# Side-chain substitutions in a nanobody against a DUF4398 domain protein

An acidic helical surface poses a problem of balance: a binder must accommodate carboxylates that are costly to strip of water while covering the nonpolar side chains between them. Here that surface belongs to a DUF4398 domain-containing protein from unclassified Betaproteobacteria. All structures and binding changes below are computational predictions, not observations.

Target sequence: MISIFRRLTFIFLISQLTTISAFGQSDIQNRAESALAEARSLNEKARIGGARWIIAEEHLLAAEELVSNQLYSDGLETANKAIHFFTLGLKQKKEPLYEHR

Starting nanobody: QVQLQESGGGLVQAGGSLRLSCAASGILLGRSILAWYRQTPGKQRERIAIITSSGRTNYVDSVKGRFTISRDDAKNTMYLQMNSLIPEDTAVYYCNLISFLGGEITHFWGRGTQVTVSS

The predicted pose of the binder on its target:
Amino acid sequence: MISIFRRLTFIFLISQLTTISAFGQSDIQNRAESALAEARSLNEKARIGGARWIIAEEHLLAAEELVSNQLYSDGLETANKAIHFFTLGLKQKKEPLYEHR
Amino acid sequence: QVQLQESGGGLVQAGGSLRLSCAASGILLGRSILAWYRQTPGKQRERIAIITSSGRTNYVDSVKGRFTISRDDAKNTMYLQMNSLIPEDTAVYYCNLISFLGGEITHFWGRGTQVTVSS
């Protein structure tokens, strides 16, 4: 009875540790891929609307390379920069006067 | 010191072919994004071809189907194969390395090589 309970408890603890590790890795990967998807959507809007800045496109390309190489933390940061520059380009198109590179 | 050195430019007849090379020193091509630009007098420098570390490529419409960008990371060199050249391809051609390690984008440029296409 006690020996079986200790073995089941040990197996349960190992399963929880494995799940926690998979969650942590999946979380940063999911965040990076989600940001990349948003950046791709904004890239299409900017291209169609004639509001695409070169610096935004470069950050998107870099983010795609970083994510494809499983560098998710850097990929997320770079994708967020792409989103930022796409958003600025789209805002400048609506409120014309300046071009950012 | 990072240096990019273009070679293979020159004079060529219309319809001819030319292969540009860009040798890198002081930096490994590695996970960098590589591009070719060209510039004609009085115009802005134009990015005409780009290649990622995974080998994905993109081209502007004016060169698509005629030009091929490639990379050889073992030789630390990238290439531009230019076929079916026309006089409008006359320009100074620049290689470009885009480094993005650490989330910061840095551009390195070659000095350029002249390509002249005679009719």

Numbering is sequential along each chain, not by an antibody scheme. Initially, binder I33, F100 and I105 cover a target strip comprising E58, H59, L61, A62, E65 and L66. Binder R47, R56 and E104 form salt bridges with target E57, E64 and K81, respectively. Each variant mutates the binder and is compared with the working design, the best so far.

## F100Y

Introducing F100Y into CDR3 raises predicted affinity for the target. Tyrosine keeps phenylalanine's packing against target A62, E65 and L66, and its hydroxyl adds a hydrogen bond to E65, which plausibly explains the gain. The mutation enters the working design.

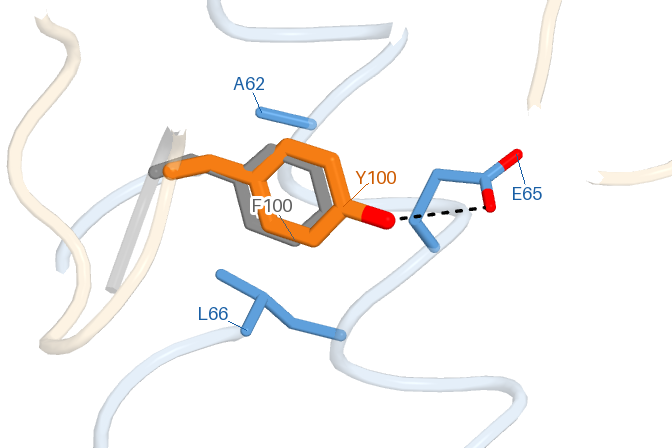
F100Y beside target A62, E65 and L66, with the old side chain gray, the new one orange and target residues blue. Dashes in these pictures mark polar contacts in a single prediction; only those that persist from model to model count as bonds in the text.

## G103D

Put simply, G103D is predicted to make this binder stick far less tightly. The CDR3 glycine only grazes target L66, D74, T78 and K81, and the aspartate variant cannot be placed reliably. Nearby target carboxylates may disfavor the added charge in this design. Glycine stays.

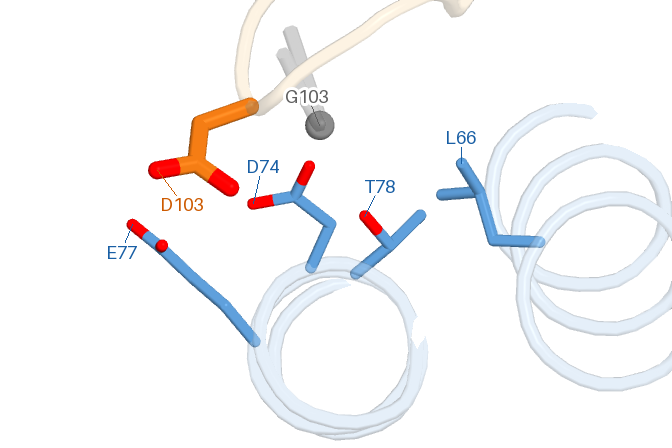
G103D laid onto the earlier design's pose, with target L66, D74, E77 and T78.

## R56K

From what the model says, R56K likely has little effect on binding. The CDR2 arginine's salt bridge to target E64 gives way to a glancing lysine contact, suggesting that this pair contributes little. Arginine is retained.

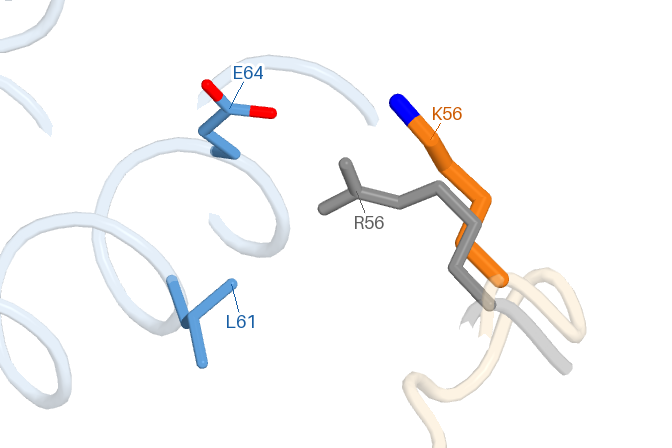
R56K with target L61 and E64.

## N58R

Under the N58R variant, predicted interaction with the target is essentially unaffected. Asparagine in CDR2 hardly reaches target E57, whereas arginine forms a salt bridge to it, and binder R56 gains another to E65. Desolvation may offset these attractions, and the variant is set aside.

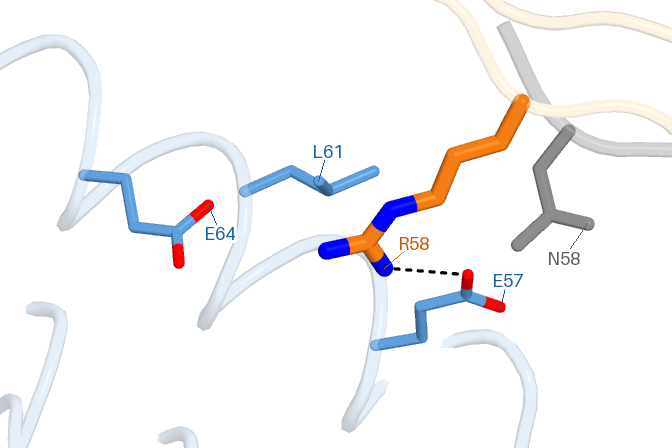
N58R with target E57, L61 and E64.

## S32N, R56K and Y100F

Introducing S32N, R56K and Y100F together lowers predicted affinity. Beforehand, S32 in CDR1 has no steady contact, R56 pairs with target E64, and Y100 hydrogen-bonds to E65; afterwards, the binding pose is uncertain. Losing the tyrosine hydroxyl is a reasonable suspect given the earlier single mutations, but S32N is untested alone. None is kept.

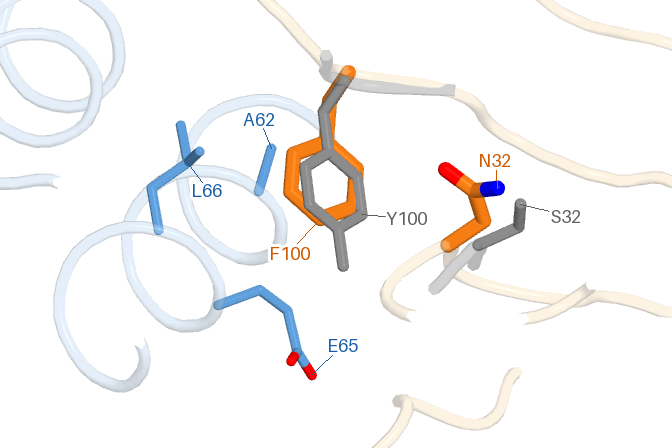
Y100F and S32N, with target A62, E65 and L66.

## I33L, N58R and I105L

The combination of I33L, N58R and I105L is expected to make the binder stick more tightly. In CDR1, residue 33 shifts from target L61 and E65 to E58, L61 and A62. In CDR3, L105 covers E58, H59 and A62 as isoleucine did. Binder R58 pairs with target E57, although it also approaches the like-charged target R52.

Elsewhere, binder R31 packs against N69, R47 gains a salt bridge to E58 and S54 hydrogen-bonds to E65, while Y100 loses its packing on A62 and E65. Leucine's different branching may reseat the binder, but no single mutation can be credited. All three are carried forward.

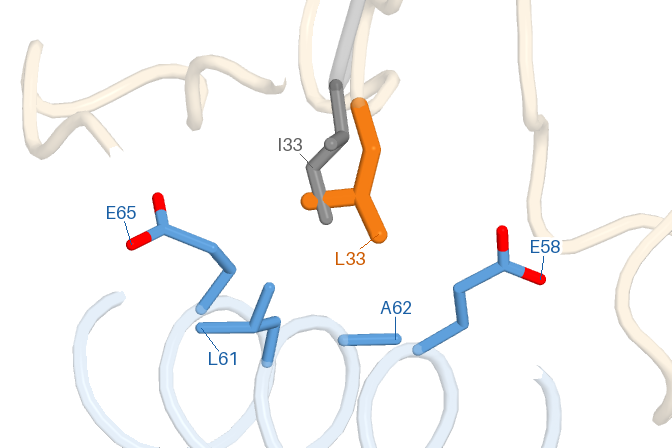
I33L with target E58, L61, A62 and E65.

## R56Y

According to the model, R56Y likely leaves binding about the same. Tyrosine trades the salt bridge with target E64 for packing against L61. Together with R56K, this suggests a tolerant position. The working design keeps arginine.

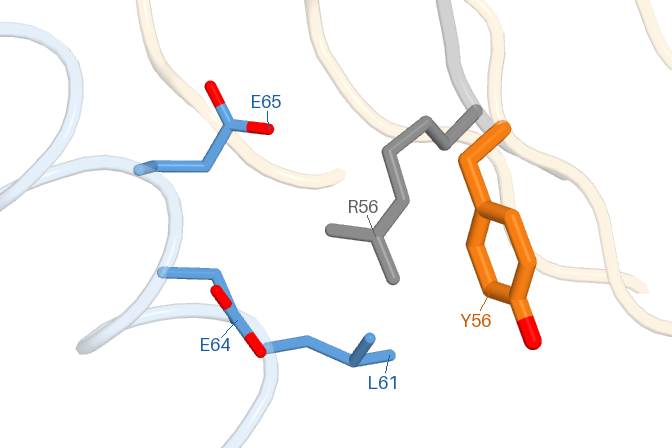
R56Y with target L61, E64 and E65.

## T52L

Under the T52L variant, predicted interaction is disfavored. Both CDR2 side chains rest against target E65, but with leucine the neighboring binder S54 loses its hydrogen bond to that glutamate. A larger, nonpolar group may disturb the carboxylate's polar surroundings. Threonine stays.

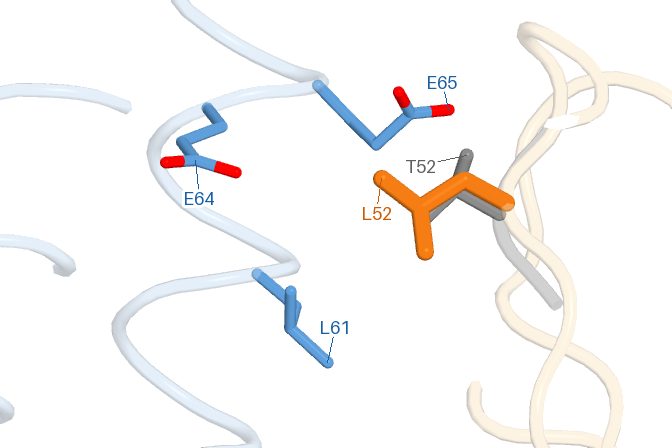
T52L with target L61, E64 and E65.

## G103D

Introducing G103D into the current working design leaves predicted affinity about level. Aspartate preserves glycine's backbone hydrogen bond to target K81 but lies near the like-charged E77. Binder Y100 regains A62 and leaves D74, L33 loses A62, and Y37 loses a hydrogen bond to E58. The contrast with the earlier G103D variant suggests that the cost depends on how the loop is seated. The mutation is not adopted.

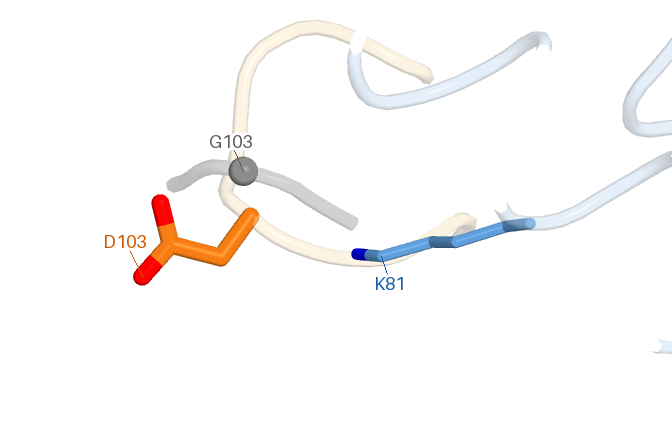
G103D with target K81.

## I98V

Put simply, I98V is predicted to leave the binder sticking much as before. The shorter CDR3 side chain only brushes target E58, against which isoleucine packed, and binder Y37 and R47 lose their polar links to that glutamate. The contacts do not explain why these losses cost so little. Isoleucine remains.

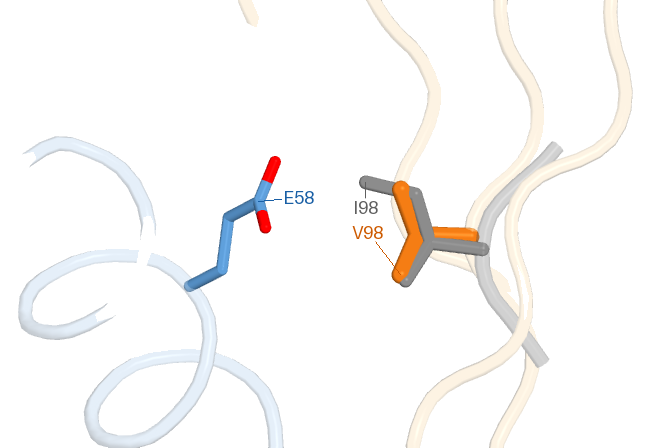
I98V with target E58.

## E104D

From what the model says, E104D likely enhances binding. The CDR3 glutamate is by now scarcely in contact with target K81, whereas aspartate forms a salt bridge to it despite the nearby E77. The shorter side chain may position its charge better. Binder T52 gains packing on L61 and Y100 on A62, while L33 loses A62 and R58 leaves both target E57 and R52. D104 joins the working design.

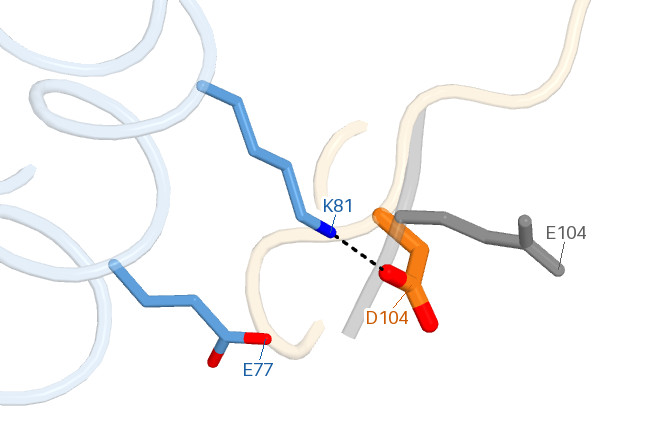
E104D with target E77 and K81.

## L33I and D104E

With L33I and D104E, predicted interaction is strongly disfavored. Residue 33 slides from target E58 and L61 to L61 and A62, and the salt bridge from residue 104 to K81 fades to a marginal contact. Binder Y100 exchanges A62 for D74, R31 loses L71, and R58 returns to target E57 and R52. Undoing E104D probably accounts for part of the loss, and isoleucine may add to it. Both are discarded.

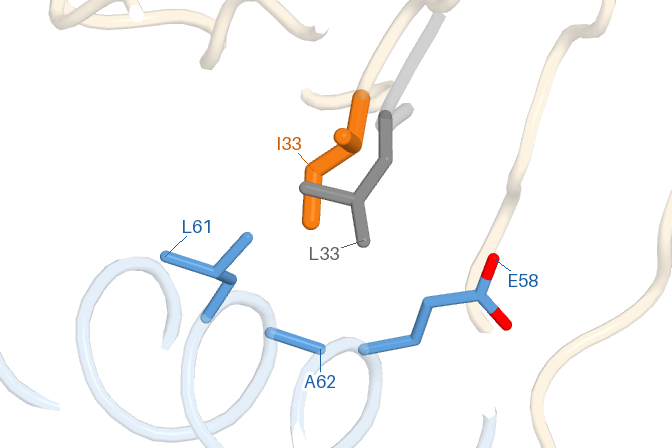
L33I with target E58, L61 and A62.

## Y100H and G103D

Introducing Y100H with G103D sharply lowers predicted affinity. Histidine keeps target A62 and L66 but lacks tyrosine's packing on E65. Residue 103 switches its backbone hydrogen bond from T78 to K81 and brings a carboxylate near E77, while binder R58 regains E57 and R31 loses L71. Either the smaller ring or a second acid beside binder D104 could be responsible. Neither is kept.

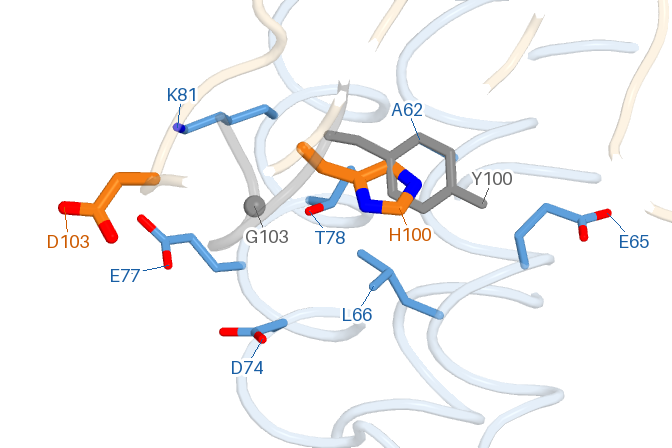
Y100H and G103D with target A62, E65, L66, D74, E77, T78 and K81.

## L105S

Put simply, L105S is expected to make the binder stick much less tightly. Leucine packs against target E58 and H59, whereas the serine variant has no dependable pose. A small polar side chain presumably cannot replace this nonpolar cover. Leucine stays.

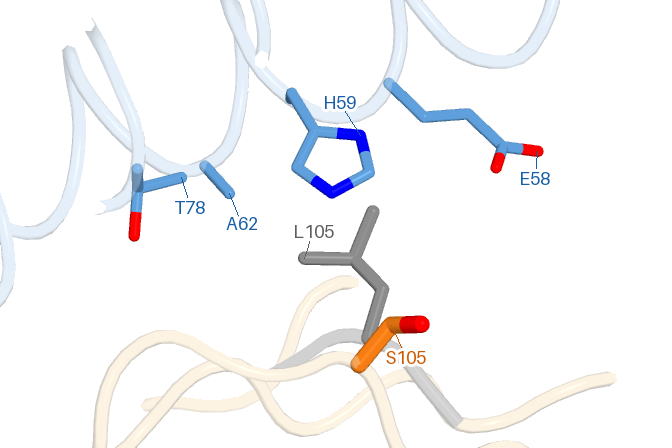
L105S with target E58, H59, A62 and T78.

## L33I and G103A

The model indicates that L33I with G103A likely diminishes binding. Residue 33 again trades target E58 for A62. Alanine packs against E77, its backbone bonding to K81 instead of T78, and binder R58 again lies by target E57 and R52. Both variants containing L33I fare worse, which hints at a preference for leucine, although neither isolates it. The working design is unchanged.

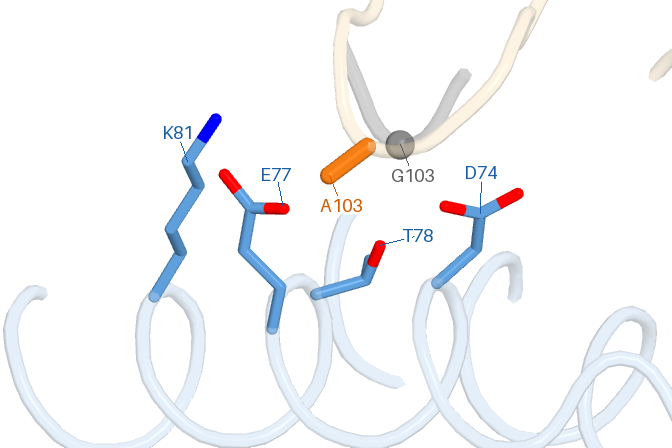
G103A with target D74, E77, T78 and K81.

## L29S and L101G

Under the L29S and L101G variant, predicted interaction is favored. Neither position, in CDR1 and CDR3 respectively, touches the target steadily before or after. Binder R31 exchanges packing on L71 for a salt bridge to D74, and D104 is no longer close to E77. The effect is probably indirect, perhaps through loop shape, and cannot be assigned to either mutation. Both are carried forward.

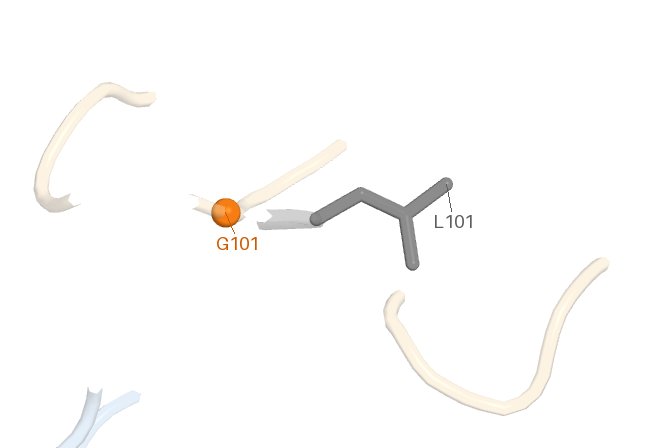
L101G, with no target residue close enough to be drawn.

## H107G

Introducing H107G keeps predicted affinity roughly unchanged. The CDR3 histidine hydrogen-bonds to target E58, while glycine makes no lasting contact. The bond seems dispensable, perhaps because E58 has other partners. Histidine is retained.

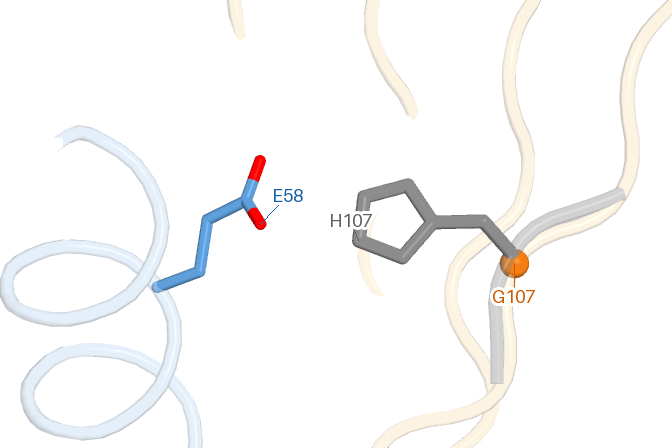
H107G with target E58.

## What the target favors

The best design overall carries L29S, I33L, N58R, F100Y, L101G, E104D and I105L. Its predicted binding is far better than the starting nanobody's, and its interface is modelled with confidence.

Final sequence: QVQLQESGGGLVQAGGSLRLSCAASGILSGRSLLAWYRQTPGKQRERIAIITSSGRTRYVDSVKGRFTISRDDAKNTMYLQMNSLIPEDTAVYYCNLISYGGGDLTHFWGRGTQVTVSS

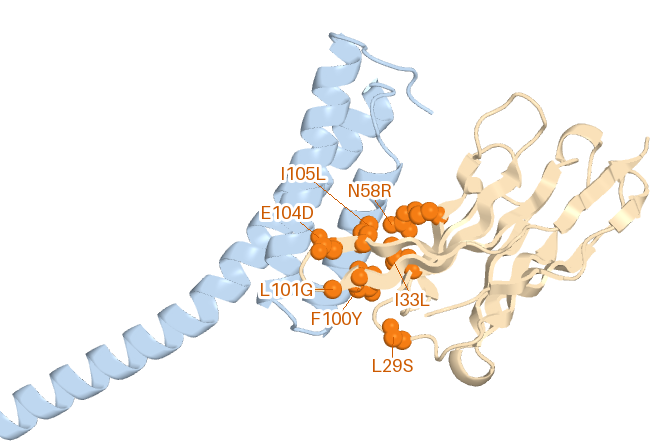
The final complex, with the target pale blue, the binder pale orange and side chains that differ from the start as orange spheres.

The predictions favor substantial nonpolar cover along the target helix: leucine at binder 105 over E58 and H59, probably leucine at 33 over E58 and L61, and an aromatic ring at 100 over A62 and L66. Tyrosine is preferred there, although its early hydrogen bond to E65 is absent from the final interface.

Around this core, the predictions favor small hydroxyl-bearing residues at binder 52 to 54 for target E65, and aspartate at 104 for K81. Binder R31 pairs with D74, and framework Y37 and R47 engage E58, though these residues are never mutated. Positions 56, 58, 98 and 107 tolerate the changes tried, so an extra salt bridge need not improve predicted binding.

The changes to avoid, on these predictions, are a small polar residue at 105, a bulky nonpolar one at 52 and lengthening D104 to glutamate. Glycine remains the safest choice at 103, where aspartate near target D74 and E77 is at best neutral.